# A minibinder for the RsbRD N-terminal domain

The target is a bacterial RsbT co-antagonist protein RsbRD N-terminal domain-containing protein.

Target sequence: MLSSKLIQLVEDHWEQITRRVIGEIRRDPELAHLGQLPDSELIEWSGNIIRNLDLWLVSGRTKEIGDTYESLGRRRYQEDIPLRELVRGTQTLKAVMVDFVRSQGLHQTAVDIYAEEELDYLVGRFFDIVLYHGVKGYEEELRKESAQPGVAGAQTAGS

Starting binder: SDEEFLEEIARAREELDEELYRQVVRIMEEHPDDEDAQIAEIKELVEDSPLGQRLRALLREYGYTDPEEIAETVAFMILNFARREYLAAQ

The predicted pose of the binder on its target:
């Protein structure tokens, strides 16, 4: 009920949140490679985070969420995004989302404050899952390339 | 104060016993995409439980008066108590 109101608010303003995320990423000199991705990819990433948070809160589909973000981690490796930017970009999205919720002035009652505190706690847990599995997928892709020296050597020699 | 309210809820969370936790998890798993259905079943589950009665009394102390709003809020809180433990175990 109350967490549904806060999630609905995030979903209703997902485009505004996403524009803020993209702006923050492109202004951050520590996110230079991530910031070069097309708007369409950054929009998809941000929108999927919001949708998957809602699904996780209601259904607890942790394995499916984990698999999704392992795949994203592999994709970030393939896009030549440094691992540190995968992490920092994810932290930026989390911060923008949390700041948005706080900016909405939902502290009308003690129950509203409780609902916001619970959402903050669970959002923190969700992003821990996203980060862990993103890093895991990235490391697995890196390991696969390291395990194929002949193929990797030939491709590297072409550069 | 809001801090006292949050502290009282945190203390009440410690009263979630294994029997009630397992019943709430069963409800969560029976309605995996429908939080409203979860809340509706938890409302009935906890109506006469000691934890449900404690949270109802707490809400009344903080000025809540509408019985349906109170029942939904109690169910929501107990769902969140179980959610914390359930998601940690995943």
């Amino acid at each position: 009920m109350l967490s549904s109101k806060l999630i609905q608010l995030v979903e209703d303003h997902w485009e505004q949140i996403t524009r803020r995320v993209i702006g923050e990423i492109r202004r951050d000199p520590e996110l230079a490679h991530l910031g070069q991705l097309p708007d369409s990819e950054l929009i998809e990433w941000s929108g999927n985070i919001i949708r998957n948070l809602d699904l996780w809160l209601v259904s607890g589909r942790t394995k499916e969420i984990g698999d999704t973000y392992e795949s994203l981690g592999r994709r970030r490796y393939q896009e030549d995004i440094p691992l540190r930017e995968l992490v920092r970009g994810t932290q930026t999205l989390k911060a923008v989302m949390v700041d948005f919720v706080r900016s909405q002035g939902l502290h009308q009652t003690a129950v509203d404050i409780y609902a916001e505190e619970e959402l903050d706690y669970l959002v923190g847990r969700f992003f821990d899952i996203v980060l862990y599995h993103g890093v895991k997928g990235y490391e697995e892709e890196l390991r696969k390339e390291s395990a194929q020296p002949g193929v990797a050597g030939a491709q590297t020699a072409g550069s | 104060s809001d801090e006292e309210f949050l502290e009282e809820i945190a203390r009440a969370r410690e009263e979630l016993d294994e029997e009630l936790y397992r019943q709430v998890v069963r409800i969560m798993e029976e309605h995996p995409d429908d939080e409203d259905a979860q809340i509706a079943e938890i409302k009935e589950l906890v109506e006469d439980s000691p934890l449900g009665q404690r949270l109802r009394a707490l809400l009344r102390e903080y000025g809540y008066t509408d019985p349906e709003e109170i029942a939904e809020t109690v169910a929501f809180m107990i769902l969140n108590f179980a959610r914390r433990e359930y998601l940690a175990a995943q």

All structures and binding outcomes described here are computed predictions, not measurements.

## Helix 1 and the binder's C-terminal end

The first step swaps aspartate 2 to asparagine, leucine 6 to valine and tyrosine 86 to tryptophan. Against the starting design, it likely wins on binding. In helix 1, Asn2 adds target Ala110 to its contact with Ile113, and Val6 meets target Glu117 as well as Tyr114. In helix 5, where tyrosine only grazed target Gly60, Trp86 lies across Val58, Ser59 and Gly60. The broader ring plausibly buries more surface, though no swap is isolated. This variant becomes the current lead.

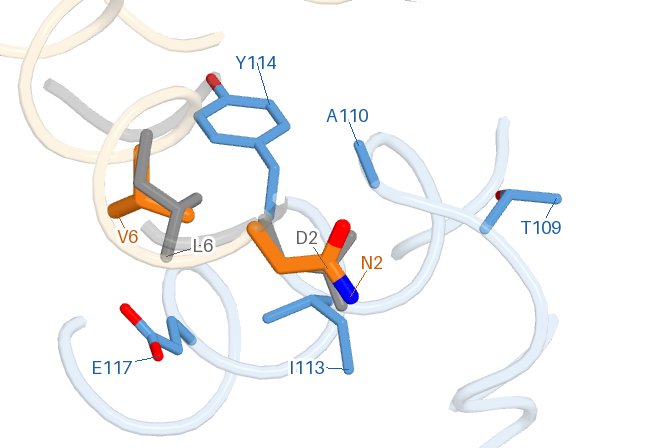
Leucine 6 to valine and aspartate 2 to asparagine, with old side chains gray, new ones orange and target residues, including Ile113, Tyr114 and Glu117, blue. Here and below, any dashes link polar atoms that lie close in one sampled model; the discussion ignores those that don't recur across predictions.

Next come glutamate 35 to aspartate, glutamate 72 to glutamine, arginine 83 to glutamine and leucine 87 to methionine. The binder's predicted hold is much weaker. The shorter Asp35, in helix 3, keeps a hydrogen bond to target Ser4 but loses the one to the Met1 backbone. In helix 5, Gln72 makes no steady contact, Gln83 trades a hydrogen bond to target Ser3 for packing on Leu122, and Met87 leaves target Trp56 for Leu122 and Arg125. The new contacts apparently cannot replace the old.

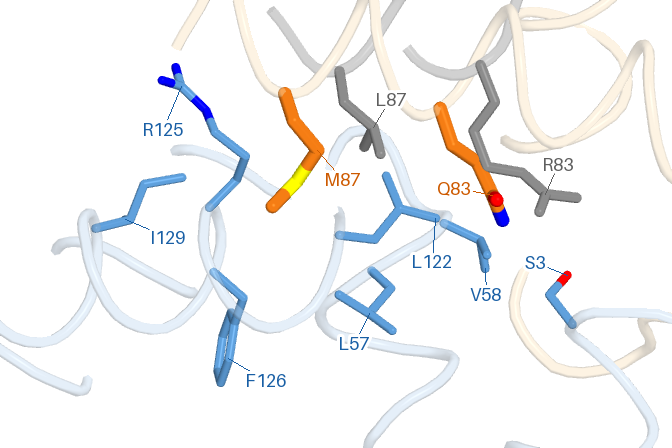
Leucine 87 to methionine and arginine 83 to glutamine, with target Ser3, Leu122 and Arg125.

The following step combines valine 6 to leucine, aspartate 36 to glutamate, threonine 73 to alanine and methionine 77 to isoleucine. Its predicted effect is to improve binding. The restored Leu6 keeps target Tyr114 and Glu117, while in helix 5 Ala73 stays on target Val111 and Ile77 on Tyr114. Glu36 has no steady partner. These contacts explain little, but binder Phe76 now reaches target Val111 and binder Leu87 reaches Leu122, suggesting that helix 5 seats better. All four swaps enter the current lead.

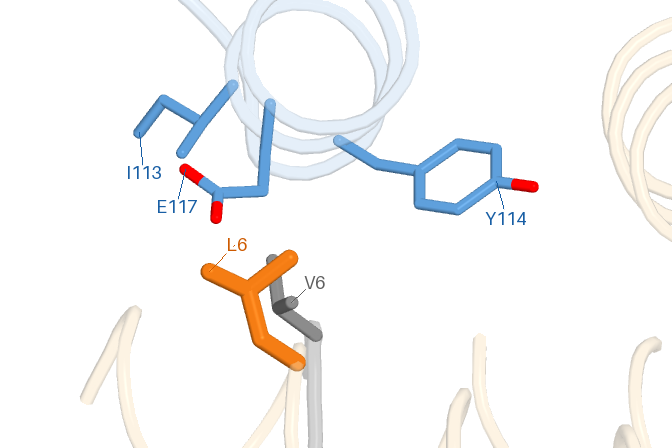
Valine 6 to leucine, beside target Ile113, Tyr114 and Glu117.

## Around the target's N-terminus

Swapping aspartate 33 to serine, glutamate 35 to arginine and phenylalanine 81 to tyrosine leaves a weaker predicted binder. Ser33, in a loop, removes a like charge near target Asp54 but nearly loses Val58. Arg35 only brushes its surroundings, whereas glutamate rested on target Ser4. Position 81 skims target Tyr114 with either ring. Lost packing may outweigh any relief of repulsion.

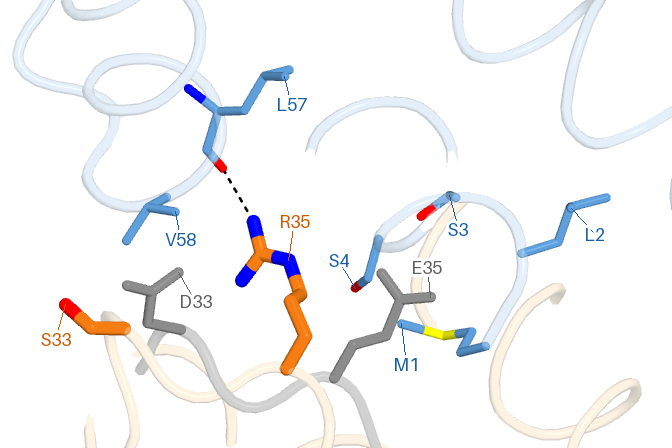
Glutamate 35 to arginine and aspartate 33 to serine, with target Met1, Ser4, Leu57 and Val58.

## Facing target residues 109 to 121

Against the current lead, the combination of glutamate 3 to arginine, leucine 59 to alanine and arginine 84 to methionine likely loses by a wide margin. No reliable bound arrangement emerges, so only the old contacts are informative. Binder Glu3 and Leu59 have little to do with the target, but Arg84, in helix 5, forms a salt bridge with target Glu118 and leans on Tyr121. Methionine cannot supply that charge, although shrinking Leu59 might also unsettle the binder's fold.

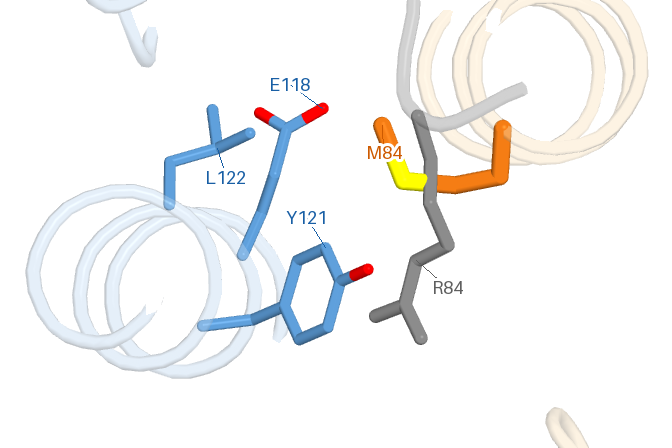
Arginine 84 to methionine, with target Glu118, Tyr121 and Leu122.

With tyrosine 64 to phenylalanine, isoleucine 77 to tyrosine and glutamine 90 to histidine, the modelled grip is far weaker. The binder's loop residue Tyr64 hydrogen-bonds to target Thr109 and the Val111 backbone; phenylalanine, lacking the hydroxyl, merely packs nearby. The bulkier Tyr77 gains a hydrogen bond to the backbone of target Ala110, and the terminal His90 lets go of target Gly60. Neighboring contacts shift too, suggesting a displaced interface.

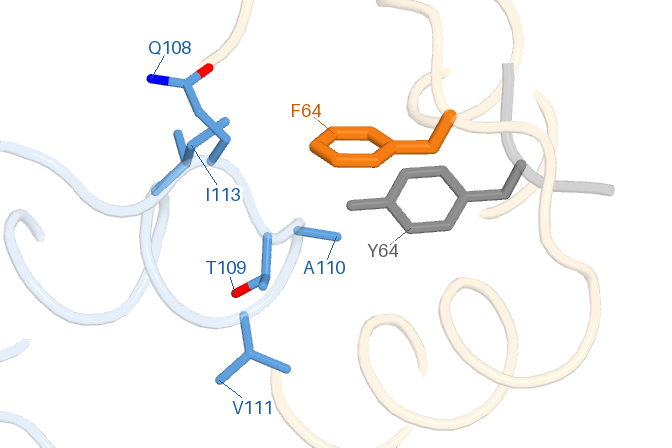
Tyrosine 64 to phenylalanine, with target Thr109, Ala110, Val111 and Ile113.

Another step makes glutamate 35 to leucine, tyrosine 64 to asparagine and arginine 84 to methionine. It sharply reduces predicted binding. Leu35 packs against target Met1 and Ser4, but Asn64 hardly reaches target Thr109 or Val111, so polarity without length seems insufficient. Met84 still lies on target Glu118 and Tyr121, now without a salt bridge.

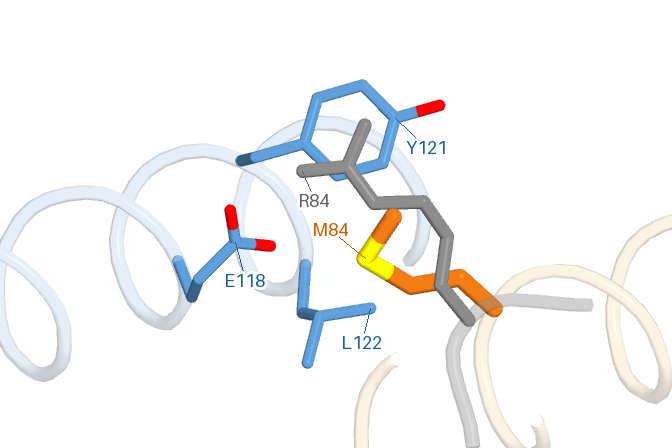
Arginine 84 to methionine, shown against target Glu118 and Tyr121.

Swapping phenylalanine 5 to methionine, glutamate 35 to leucine, phenylalanine 76 to methionine and arginine 83 to isoleucine yields a much weaker predicted binder. Its placement on the target is uncertain. In the current lead, Phe5 covers target Ala110, Arg83 hydrogen-bonds to target Ser3, and Phe76 spans target Leu2, Ser3, Val111, Tyr114 and Ala115. A flexible methionine may fill that broad site less well than a flat ring, but any of the swaps could contribute.

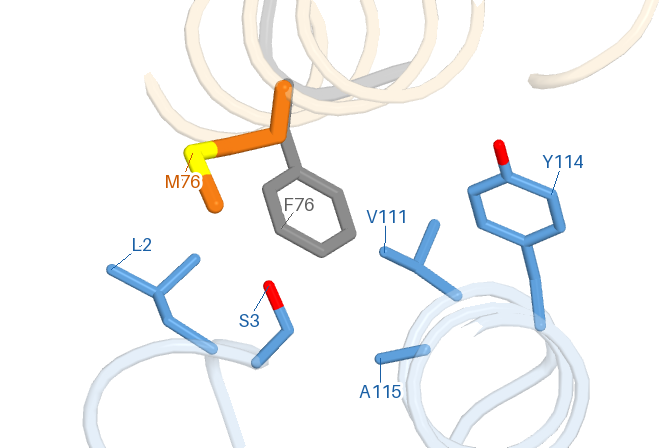
Phenylalanine 76 to methionine, laid onto the earlier design's pose among target Leu2, Ser3, Val111, Tyr114 and Ala115.

Isoleucine 9 to lysine, tyrosine 64 to tryptophan, arginine 83 to glycine and leucine 87 to methionine together likely lose heavily to the current lead. Again the complex has no dependable geometry. Lysine puts a charge where binder Ile9 packed on target Tyr114, tryptophan lacks the Tyr64 hydroxyl, and glycine tends to destabilize helices. Methionine replaces the leucine that touched target Trp56 and Leu122. These possible costs cannot be separated.

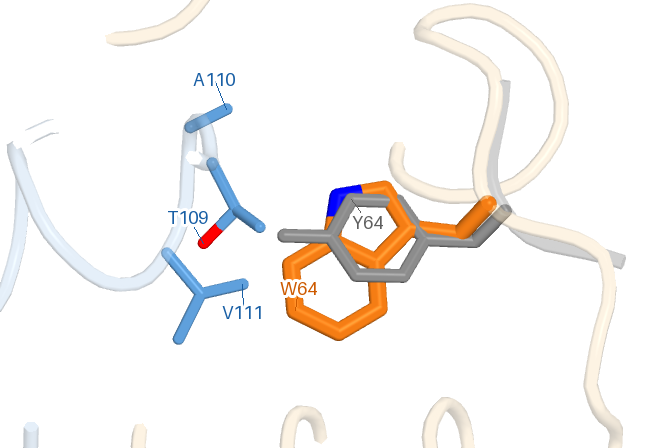
Tyrosine 64 to tryptophan, laid onto the earlier design's pose near target Thr109, Ala110 and Val111.

In the variant pairing tyrosine 64 to phenylalanine with arginine 84 to methionine, the expected hold is far weaker. No convincing docked structure is found. The swaps remove the hydroxyl that bonds to target Thr109 and Val111 and the charge that pairs with target Glu118. Such directional contacts probably help fix the binder's orientation.

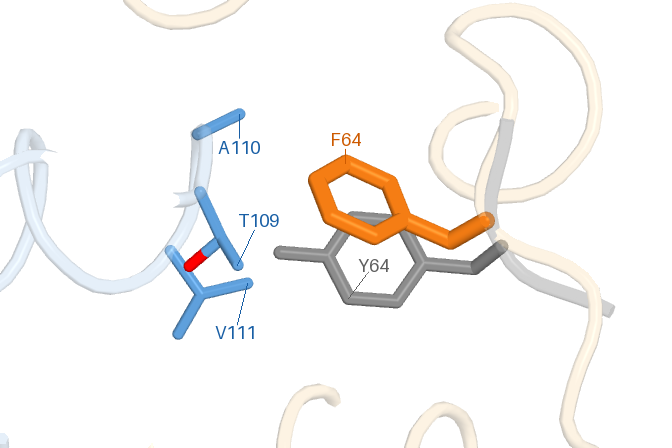
Tyrosine 64 to phenylalanine, overlaid on the earlier design's pose with target Thr109 and Val111.

The next step joins phenylalanine 5 to valine with tyrosine 64 to phenylalanine, and it reduces predicted binding. Val5 still meets target Ala110, and Phe64 packs on target Thr109 and Val111 without hydrogen bonding. The loss is milder than in the previous step, which shares Phe64, suggesting that the swap at Arg84 costs more than the one at Phe5.

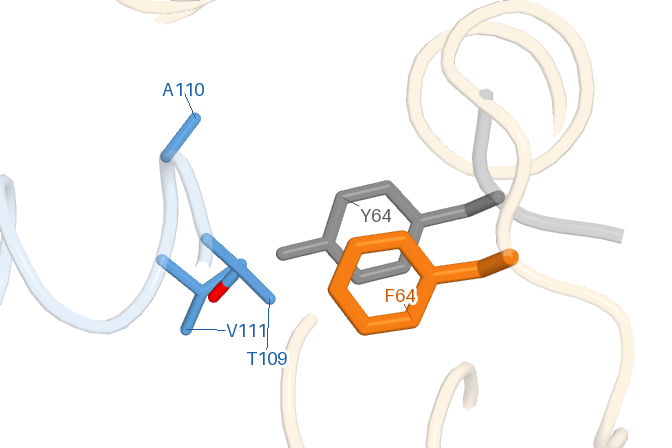
Tyrosine 64 to phenylalanine, beside target Thr109, Ala110 and Val111.

## The middle of helix 5

Glutamate 35 to aspartate with asparagine 80 to histidine leaves a weaker binder in the prediction. Asp35 touches target Met1 and hydrogen-bonds to Ser4. His80 retains target Tyr114 and Glu118 and adds a hydrogen bond to Ser3, while binder Ala73 slips off target Val111. The contacts do not clearly explain the loss.

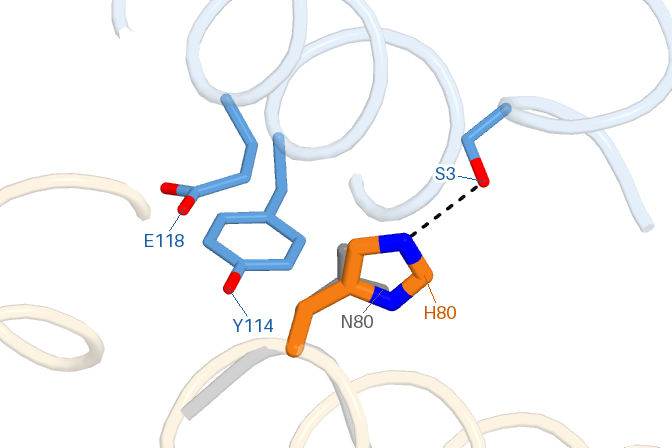
Asparagine 80 to histidine, with target Ser3, Tyr114 and Glu118.

Against the current lead, asparagine 80 to alanine with alanine 89 to arginine likely wins on binding. Ala80 keeps target Tyr114 and gives up Glu118, while position 89 has no steady target contact before or after. Alanine favors helices and may spare the cost of burying a polar amide, though an indirect effect of Arg89 remains possible. Both swaps are carried forward.

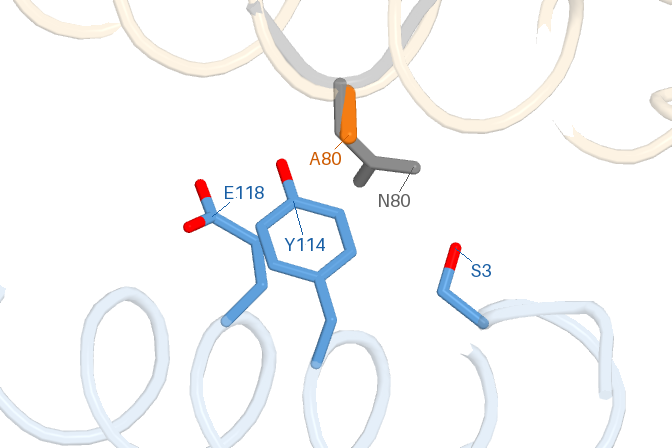
Asparagine 80 to alanine, with target Ser3, Tyr114 and Glu118.

## The edges of the interface

With asparagine 2 to serine, leucine 6 to isoleucine, proline 32 to leucine and aspartate 33 to leucine, the computed hold is weaker. Ser2 stays on target Ile113, but Ile6 loses target Glu117. In the loop, Leu32 makes only glancing contacts and Leu33 spreads over target Asp54, Leu55 and Val58. That extra coverage brings no net gain, perhaps because replacing proline loosens the loop.

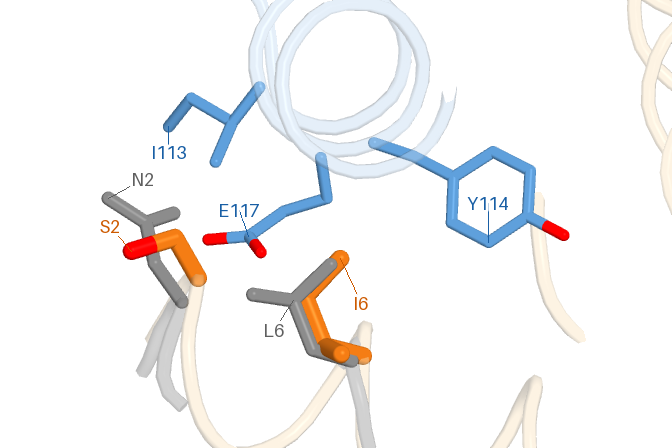
Leucine 6 to isoleucine and asparagine 2 to serine, with target Ile113, Tyr114 and Glu117.

Aspartate 33 to glutamate, alanine 80 to glycine, leucine 87 to valine and alanine 88 to valine together greatly reduce predicted binding. Glu33 keeps target Val58, Val87 keeps target Trp56 and Leu122, and Val88 only skirts target Tyr121 and Arg125. Gly80 all but loses target Tyr114. Glycine and valine both suit helices less than the residues they replace, so helix 5 may suffer despite a new salt bridge from binder Arg13 to target Glu118.

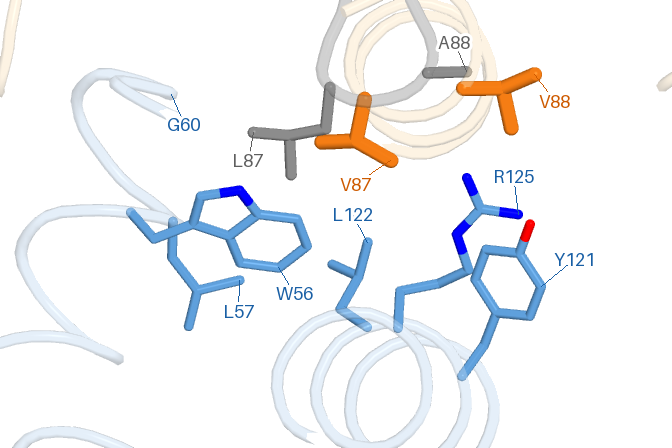
Leucine 87 to valine and alanine 88 to valine, with target Trp56, Tyr121, Leu122 and Arg125.

## What the target asks of a binder

The best design overall is the one that introduced Ala80 and Arg89. It also carries Asn2, Glu36, Ala73, Ile77 and Trp86, and is predicted to bind far better than the start, with a confidently modelled interface.

Final binder: SNEEFLEEIARAREELDEELYRQVVRIMEEHPDDEEAQIAEIKELVEDSPLGQRLRALLREYGYTDPEEIAEAVAFIILAFARREWLARQ

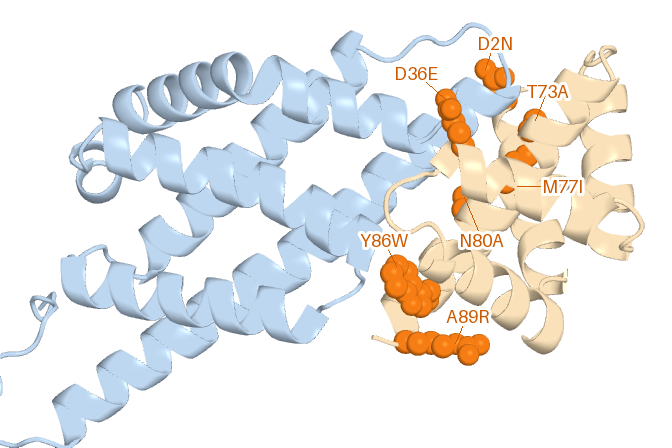
The final complex, with the target pale blue, the binder pale orange and side chains that differ from the start as orange spheres.

Because swaps always came in groups, preferences at single positions are inferences. The predictions favor a nonpolar binder surface around target Val111 and Tyr114, built from Phe5, Leu6, Ile9, Ile77, a small Ala80 and the wide-reaching ring of Phe76. They favor a tyrosine hydroxyl at binder position 64 for target Thr109 and the Val111 backbone, arginine at 84 for target Glu118, and glutamate at 35 for target Ser3 and Ser4. Near the binder's end, they favor a broad Trp86 over target Val58 to Gly60, and Leu87 against target Trp56 and Leu122.

They disfavor replacing binder Glu35, Tyr64, Arg83 or Arg84, putting glycine or valine into the later turns of helix 5, and adding peripheral contacts at the expense of established ones.